# Substitutions in a minibinder against an Actinomycetota single-stranded DNA-binding protein

The target was a single-stranded DNA-binding protein from Actinomycetota.

Target sequence: MAGDTVITIIGNLTSDPELRFTPNGTPVANFTIASTPRTFNRSTSQFEDGDALFMRCTMWKEKGENVAESLKRGMRVIAQGRLRQRTYETRDGESRTVVELTVDEIGPSLSYATAKVTKTSRKAAADPWAAAPAAEGELVGAGASTDSEAPPF

Starting minibinder sequence: HESPEERRRREIRERAQAELEALWRIRDRVKAFMRREGVEPSPELQQILPDIEKALNVLFRIRDEAQ

The two are predicted to dock like this:
């Protein structure tokens, strides 16, 4: 979008995502990603860890529900979203500025783990196709076709 | 059969994970205490949660680098 600052961040969830619902029933997941950038140190000619970045993240709607069901504290993730800065006033009258990421896409990092992905299916659970014909398909029985041991016929 | 080096890395990862779990339990207790009081926590108490997050991040690095 025009004017949005899109970034990608890679890091670890500091806690389980917290799923909430607005008064209108819209799901929203909140979580924090801890990321440690590598910076080049001219004095040592080596890359070293910079200060940790703790990014507050929000993911809306069905994607937020998927996050809450799929990702847990300590998991390393890759997230892409739009940075936003908000300024608000505390009860003491102090002005506070927070930077947040509205996440558009997120997934587990596979650098240190494997993952299994399950397609989501909302009301389709009542779909007769998912429940009946293909599942059994007699496949097991009917195929008693023969393996390689079987005759060519 | 795990080589000695693979075993050492696994042991480091397992220990880091145990410390992460302990810190998460501490964080949960601190959060529960702050909610039970219903009163604005002091600045010192407010800093405990960010400090816990910093410690978690150190442990993430230790665990991940021991692959």

All structures and binding outcomes described here were computed predictions, not measurements.

## P50F

When P50F was introduced into helix 2 of the starting binder, predicted binding improved. Proline had made no consistent contact with the target, whereas phenylalanine rested against F54 on a target strand. The gain probably came from this aromatic pairing, although removing a proline may also have steadied the helix. Binder D28 additionally formed a salt bridge with target R73. This candidate became the working design.

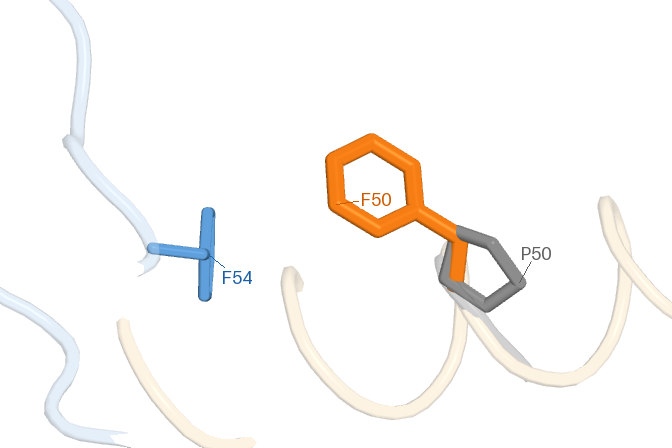
P50F beside target F54, with the old side chain in gray, the new one in orange and the target in blue. In every panel, a dashed line is a polar contact in that particular model; the text counts only contacts that most of the models share.

## E65R

E65R was computed to be favorable for binding. In helix 2, the glutamate had paired with target R38 while lying near the like-charged target D49. Arginine reversed the arrangement, bridging to D49 and approaching R38. Each residue thus had both an attraction and a repulsion, and the contacts alone did not explain the preference. E65R was carried forward.

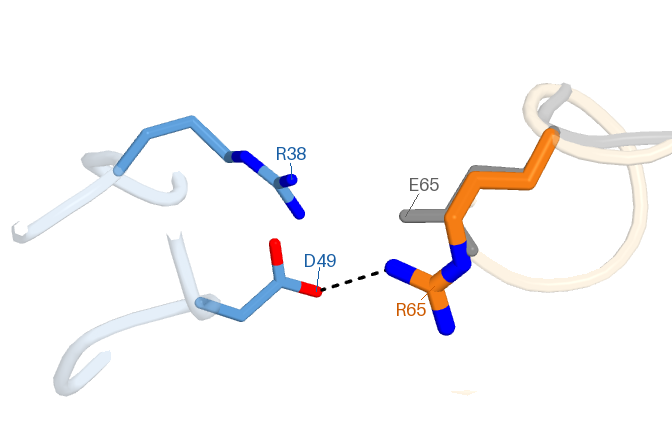
E65R with target R38 and D49, the previous binder superimposed on the new pose.

## W24L and F50Y

Relative to the working design, W24L with F50Y greatly lowered predicted affinity. In helix 1, W24 had hydrogen-bonded to the backbone of target T14 and lain against target R73 and G74; leucine retained only R73. Y50 still met target F54, but binder E53 and N57 lost contact with that ring. Near target R73, the salt bridge from binder D28 disappeared and the like-charged binder R27 drew close. Either substitution could have caused the decline, and neither was kept.

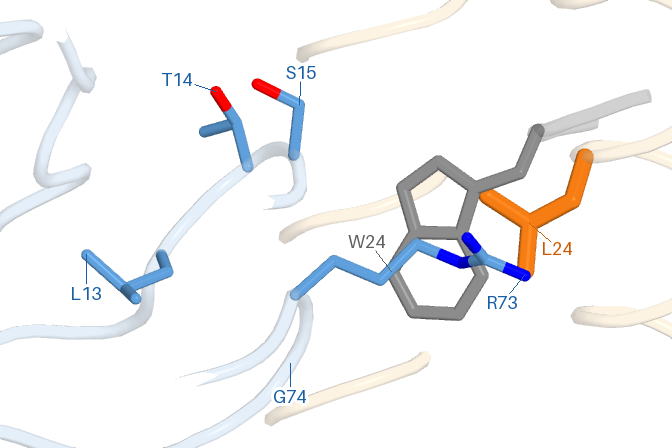
W24L with target L13, T14, S15, R73 and G74.

## Q46H and F60N

The modelled outcome of Q46H with F60N, both in helix 2, was a strongly destabilized complex. Q46 had only grazed target R96, while F60 had nestled among target N12, L13, T14 and G74. The candidate could not be placed reliably, so its new contacts were unknown. Loss of the large nonpolar ring seemed the likelier cause, though the pair did not isolate it. Both were discarded.

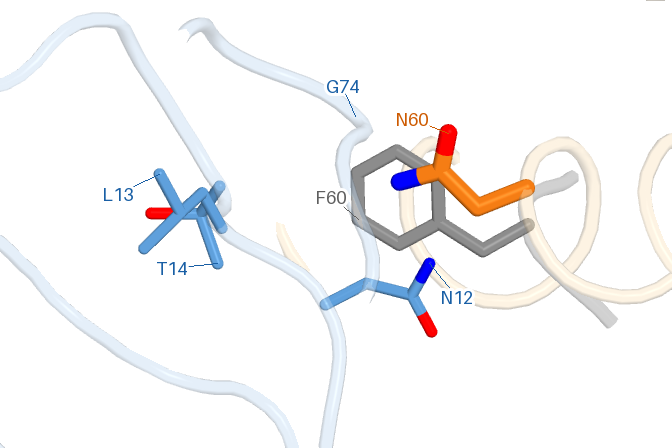
F60N with target N12, L13, T14 and G74.

## F60S

When F60S was introduced alone, predicted binding weakened sharply. No dependable binding geometry emerged, showing that a change at this position sufficed to disrupt the modelled interface. Serine was presumably too small and polar to cover the surface that phenylalanine had occupied between the target's N12–T14 segment and G74. The working design kept F60.

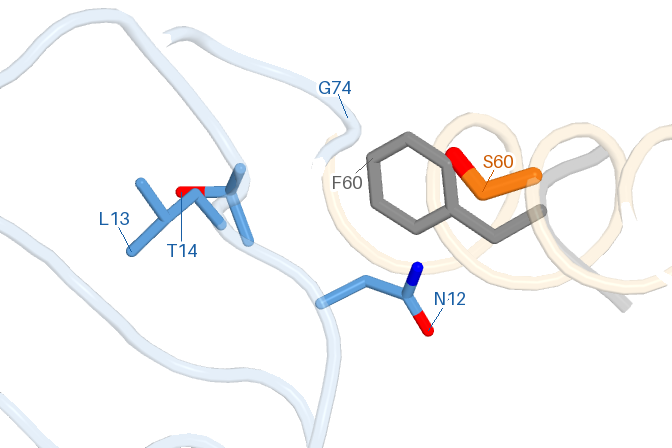
F60S beside target N12, L13, T14 and G74.

## W24F and R65D

The pairing of W24F and R65D was predicted to be highly unfavorable. F24 stayed against target R73 but lost target G74 and, lacking the indole NH, could not donate a hydrogen bond to the target T14 backbone. D65 gave up the salt bridge to target D49 and only brushed target R38. The two effects could not be separated, and the candidate was set aside.

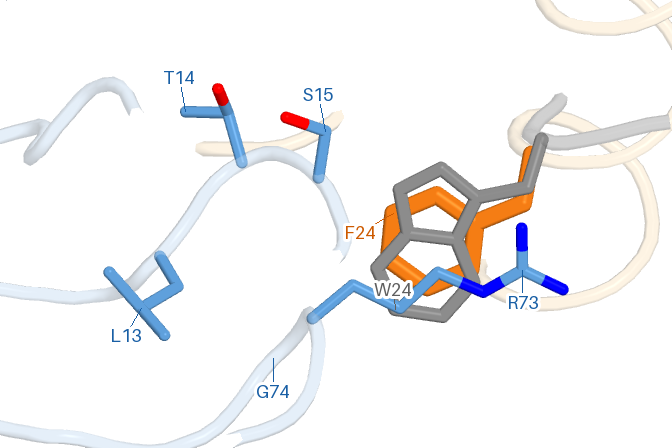
W24F with target L13, T14, S15, R73 and G74.

## F60T

With the working design as the baseline, F60T lowered expected affinity by a wide margin. As with serine, the binder's position on the target became uncertain. Threonine's extra methyl group apparently could not replace a ring spanning target N12, L13, T14 and G74, and its β-branching is generally ill suited to helices. It was not retained.

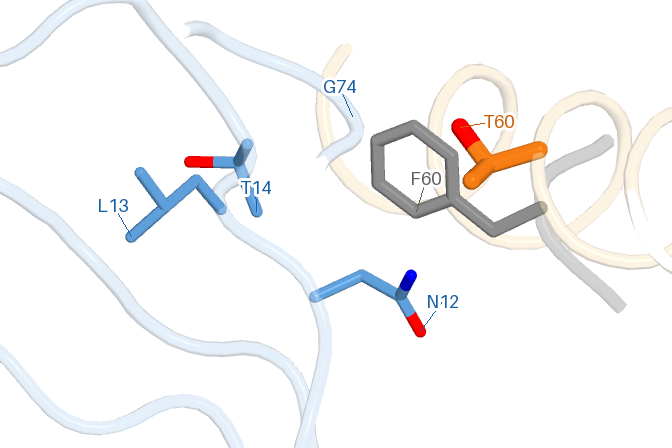
F60T beside target N12, L13, T14 and G74.

## E21Y and F60Q

Together, E21Y and F60Q severely destabilized the predicted complex. The first removed a helix 1 carboxylate that had paired with target R73, and the second replaced the F60 ring with a flexible polar amide. No trustworthy arrangement was obtained. The earlier results at position 60 suggested that F60Q could account for the loss, leaving the effect of E21Y unresolved. Neither was adopted.

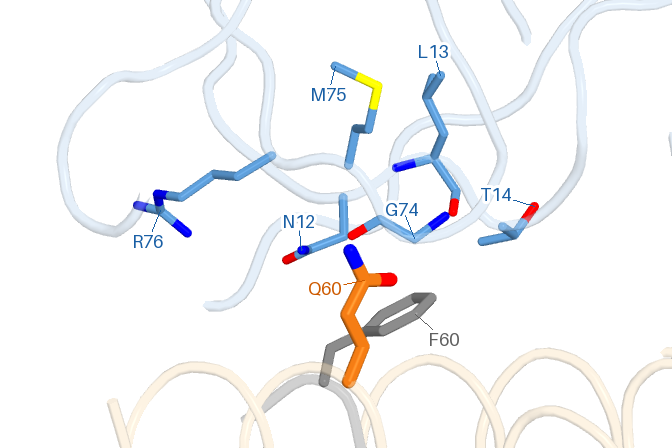
F60Q superimposed on the earlier design's pose, with target N12–T14 and G74–R76.

## E40L and E53K

When E40L and E53K were introduced, computed binding became much weaker. E40, in a binder loop, had leaned on target R91. E53, in helix 2, had hydrogen-bonded to target T14 and lain against both T14 and target F54. The candidate's placement was too uncertain to assign new contacts. Charge reversal at the more engaged position 53 was a plausible cause but was not examined alone. The working design was unchanged.

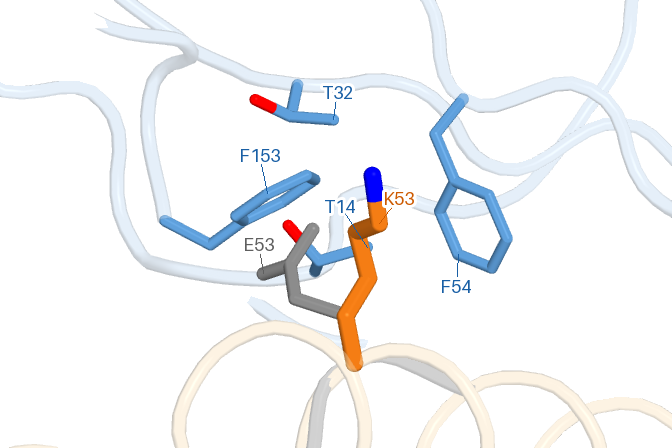
E53K superimposed on the earlier design's pose, with target T14, T32, F54 and F153.

## Q46F

Q46F had essentially no effect on predicted binding. Glutamine's marginal contact with target R96 gave way to a contact between the new ring and F153, the last residue of the target sequence. Chain ends are often mobile, which may explain why this aromatic pairing brought no clear benefit. Q46 was retained.

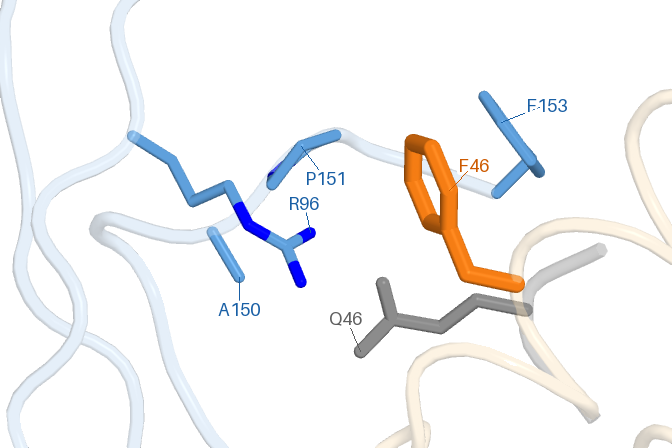
Q46F with target R96, A150, P151 and F153.

## R27Q and E40D

Compared with the working design, R27Q with E40D raised predicted affinity. In helix 1, R27 had hydrogen-bonded to the target T14 backbone and touched target S15, whereas glutamine only skimmed them. The shorter D40 no longer held the loop's contact with target R91. Meanwhile, binder K31 gained a salt bridge to target E18. That bridge, or reduced positive charge near target R73, may have outweighed the losses, but neither substitution could be credited individually. Both entered the working design.

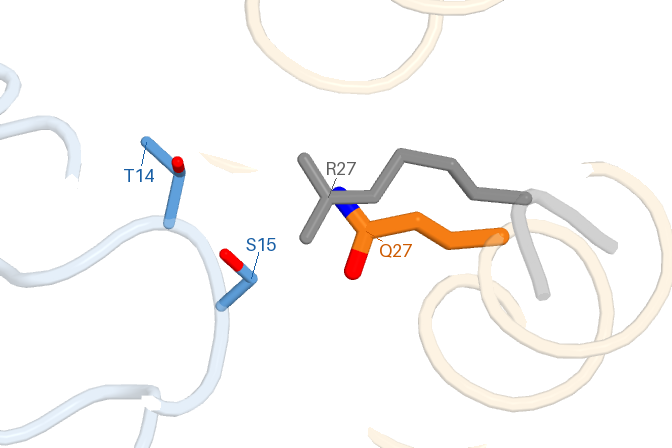
R27Q beside target T14 and S15.

## E53L

The computed outcome of E53L was a complex of about the same stability. Leucine preserved the glutamate's contacts with target T14 and F54 and reached target F153, but forfeited the hydrogen bond to T14 and a salt bridge to target R56. Added nonpolar contact may have balanced the lost polar interactions. The substitution was not carried forward.

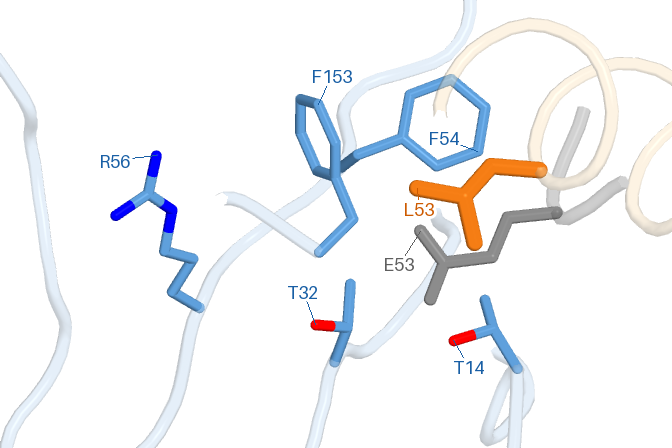
E53L with target T14, T32, F54, R56 and F153.

## R61K

When R61K was introduced into helix 2, predicted binding stayed about the same. Like arginine, lysine lay against target T36 and formed a salt bridge with target D49. It avoided arginine's proximity to target R38 and R76, and binder D64 gained a hydrogen bond to target N12, without evident advantage. Either long, positive side chain appeared adequate, and R61 remained.

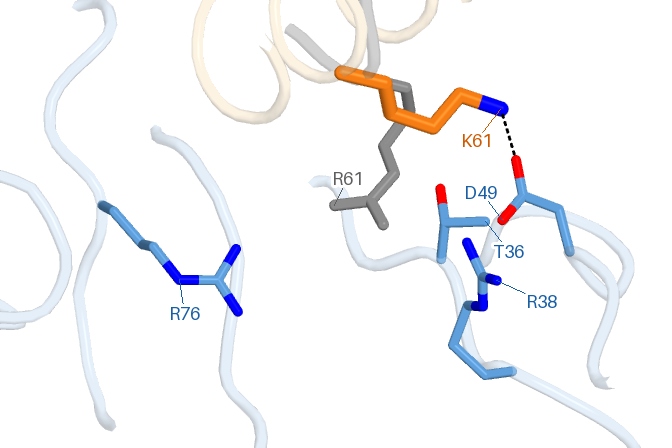
R61K with target T36, R38, D49 and R76.

## N57F

N57F, in helix 2, was unfavorable for modelled binding. Asparagine had fitted against target A34 and F54 while hydrogen-bonding to target T36. Phenylalanine touched all of these and target A52, but could not form the hydrogen bond, and binder R61 shifted from T36 toward target D49. Broader nonpolar coverage apparently did not compensate for a compact polar fit. The working design kept N57.

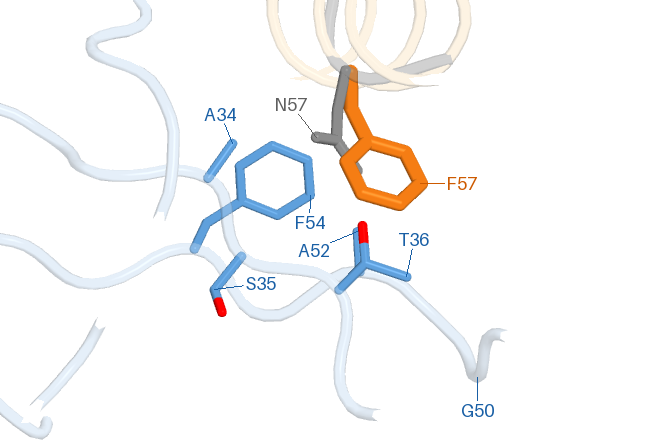
N57F with target A34, T36, A52, F54 and neighboring residues.

## W24Y

Against the working design, W24Y kept predicted affinity near baseline. Tyrosine maintained contact with target R73 but lost target G74 and the hydrogen bond to the target T14 backbone; binder L56 also parted from T14. Binder Q27 may have compensated by settling against target S15 and hydrogen-bonding to R73. Tryptophan was therefore replaceable in this background, which differed from that of the leucine and phenylalanine candidates. W24Y was not adopted.

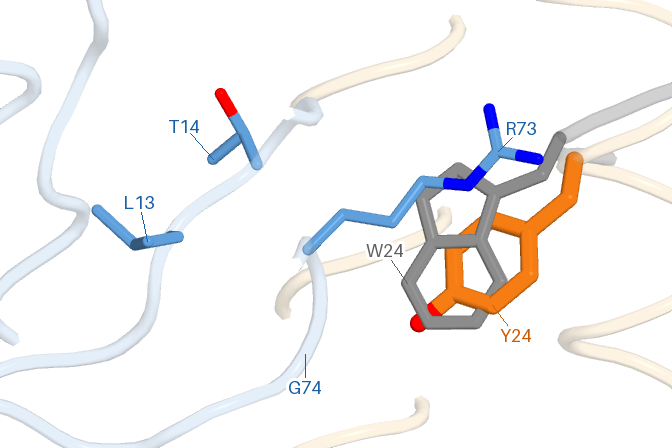
W24Y with target L13, T14, R73 and G74.

## F50A and L56R

The predicted result of F50A with L56R was a far less stable complex. Alanine removed the ring that had met target F54, while arginine placed a long, charged side chain where L56, in helix 2, had rested on target T14. No reliable binding mode was found. Either loss of nonpolar contact could have been responsible, and both substitutions were dropped.

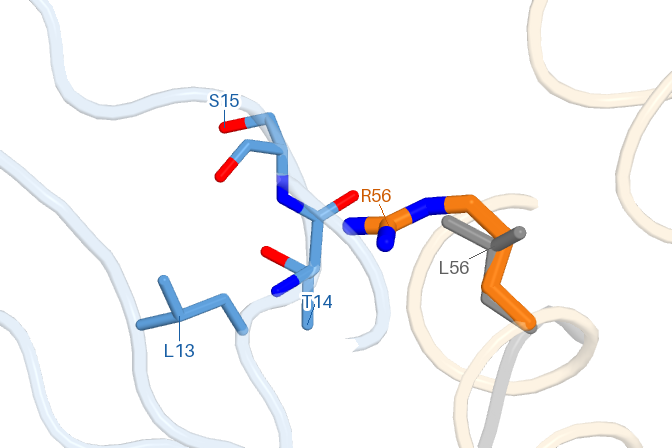
L56R superimposed on the earlier design's pose, with target L13, T14 and S15.

## R27Q, E40D, P50F and E65R combined

The best design overall carried R27Q, E40D, P50F and E65R. Its interface was modelled with confidence, and its predicted binding was far better than that of the starting binder.

Final sequence: HESPEERRRREIRERAQAELEALWRIQDRVKAFMRREGVDPSPELQQILFDIEKALNVLFRIRDRAQ

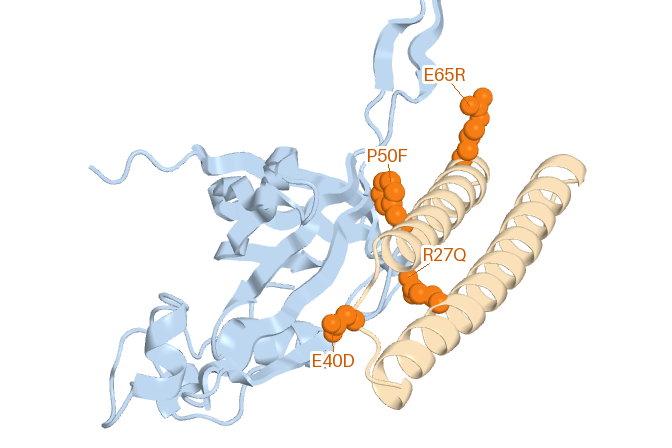
The final complex, with the target in pale blue, the binder in pale orange and side chains differing from the start as orange spheres.

The predictions favored two aromatic anchors on binder helix 2: F60 against target N12, L13, T14 and G74, and F50 against target F54. Between them, they preferred a compact hydrogen-bonding asparagine at position 57, facing target T36, and accepted glutamate or leucine at 53. Arginine or lysine at 61 served to pair with target D49. Arginine was preferred to glutamate at 65, although its salt bridge was not among the final contacts.

On helix 1, the predictions accepted tryptophan or tyrosine at 24 beside target R73, and the best design had salt bridges from binder D28 and K31 to target R73 and E18, respectively. Q27 and the loop residue D40 were supported only as a pair.

The predictions most clearly disfavored small polar residues at 60 and, less severely, a bulky ring at 57. Lysine at 53, arginine at 56, aspartate at 65, alanine or tyrosine at 50, and leucine or phenylalanine at 24 also warranted caution, though each fared poorly alongside a second substitution. New contacts with the target's terminal F153 offered no predicted gain.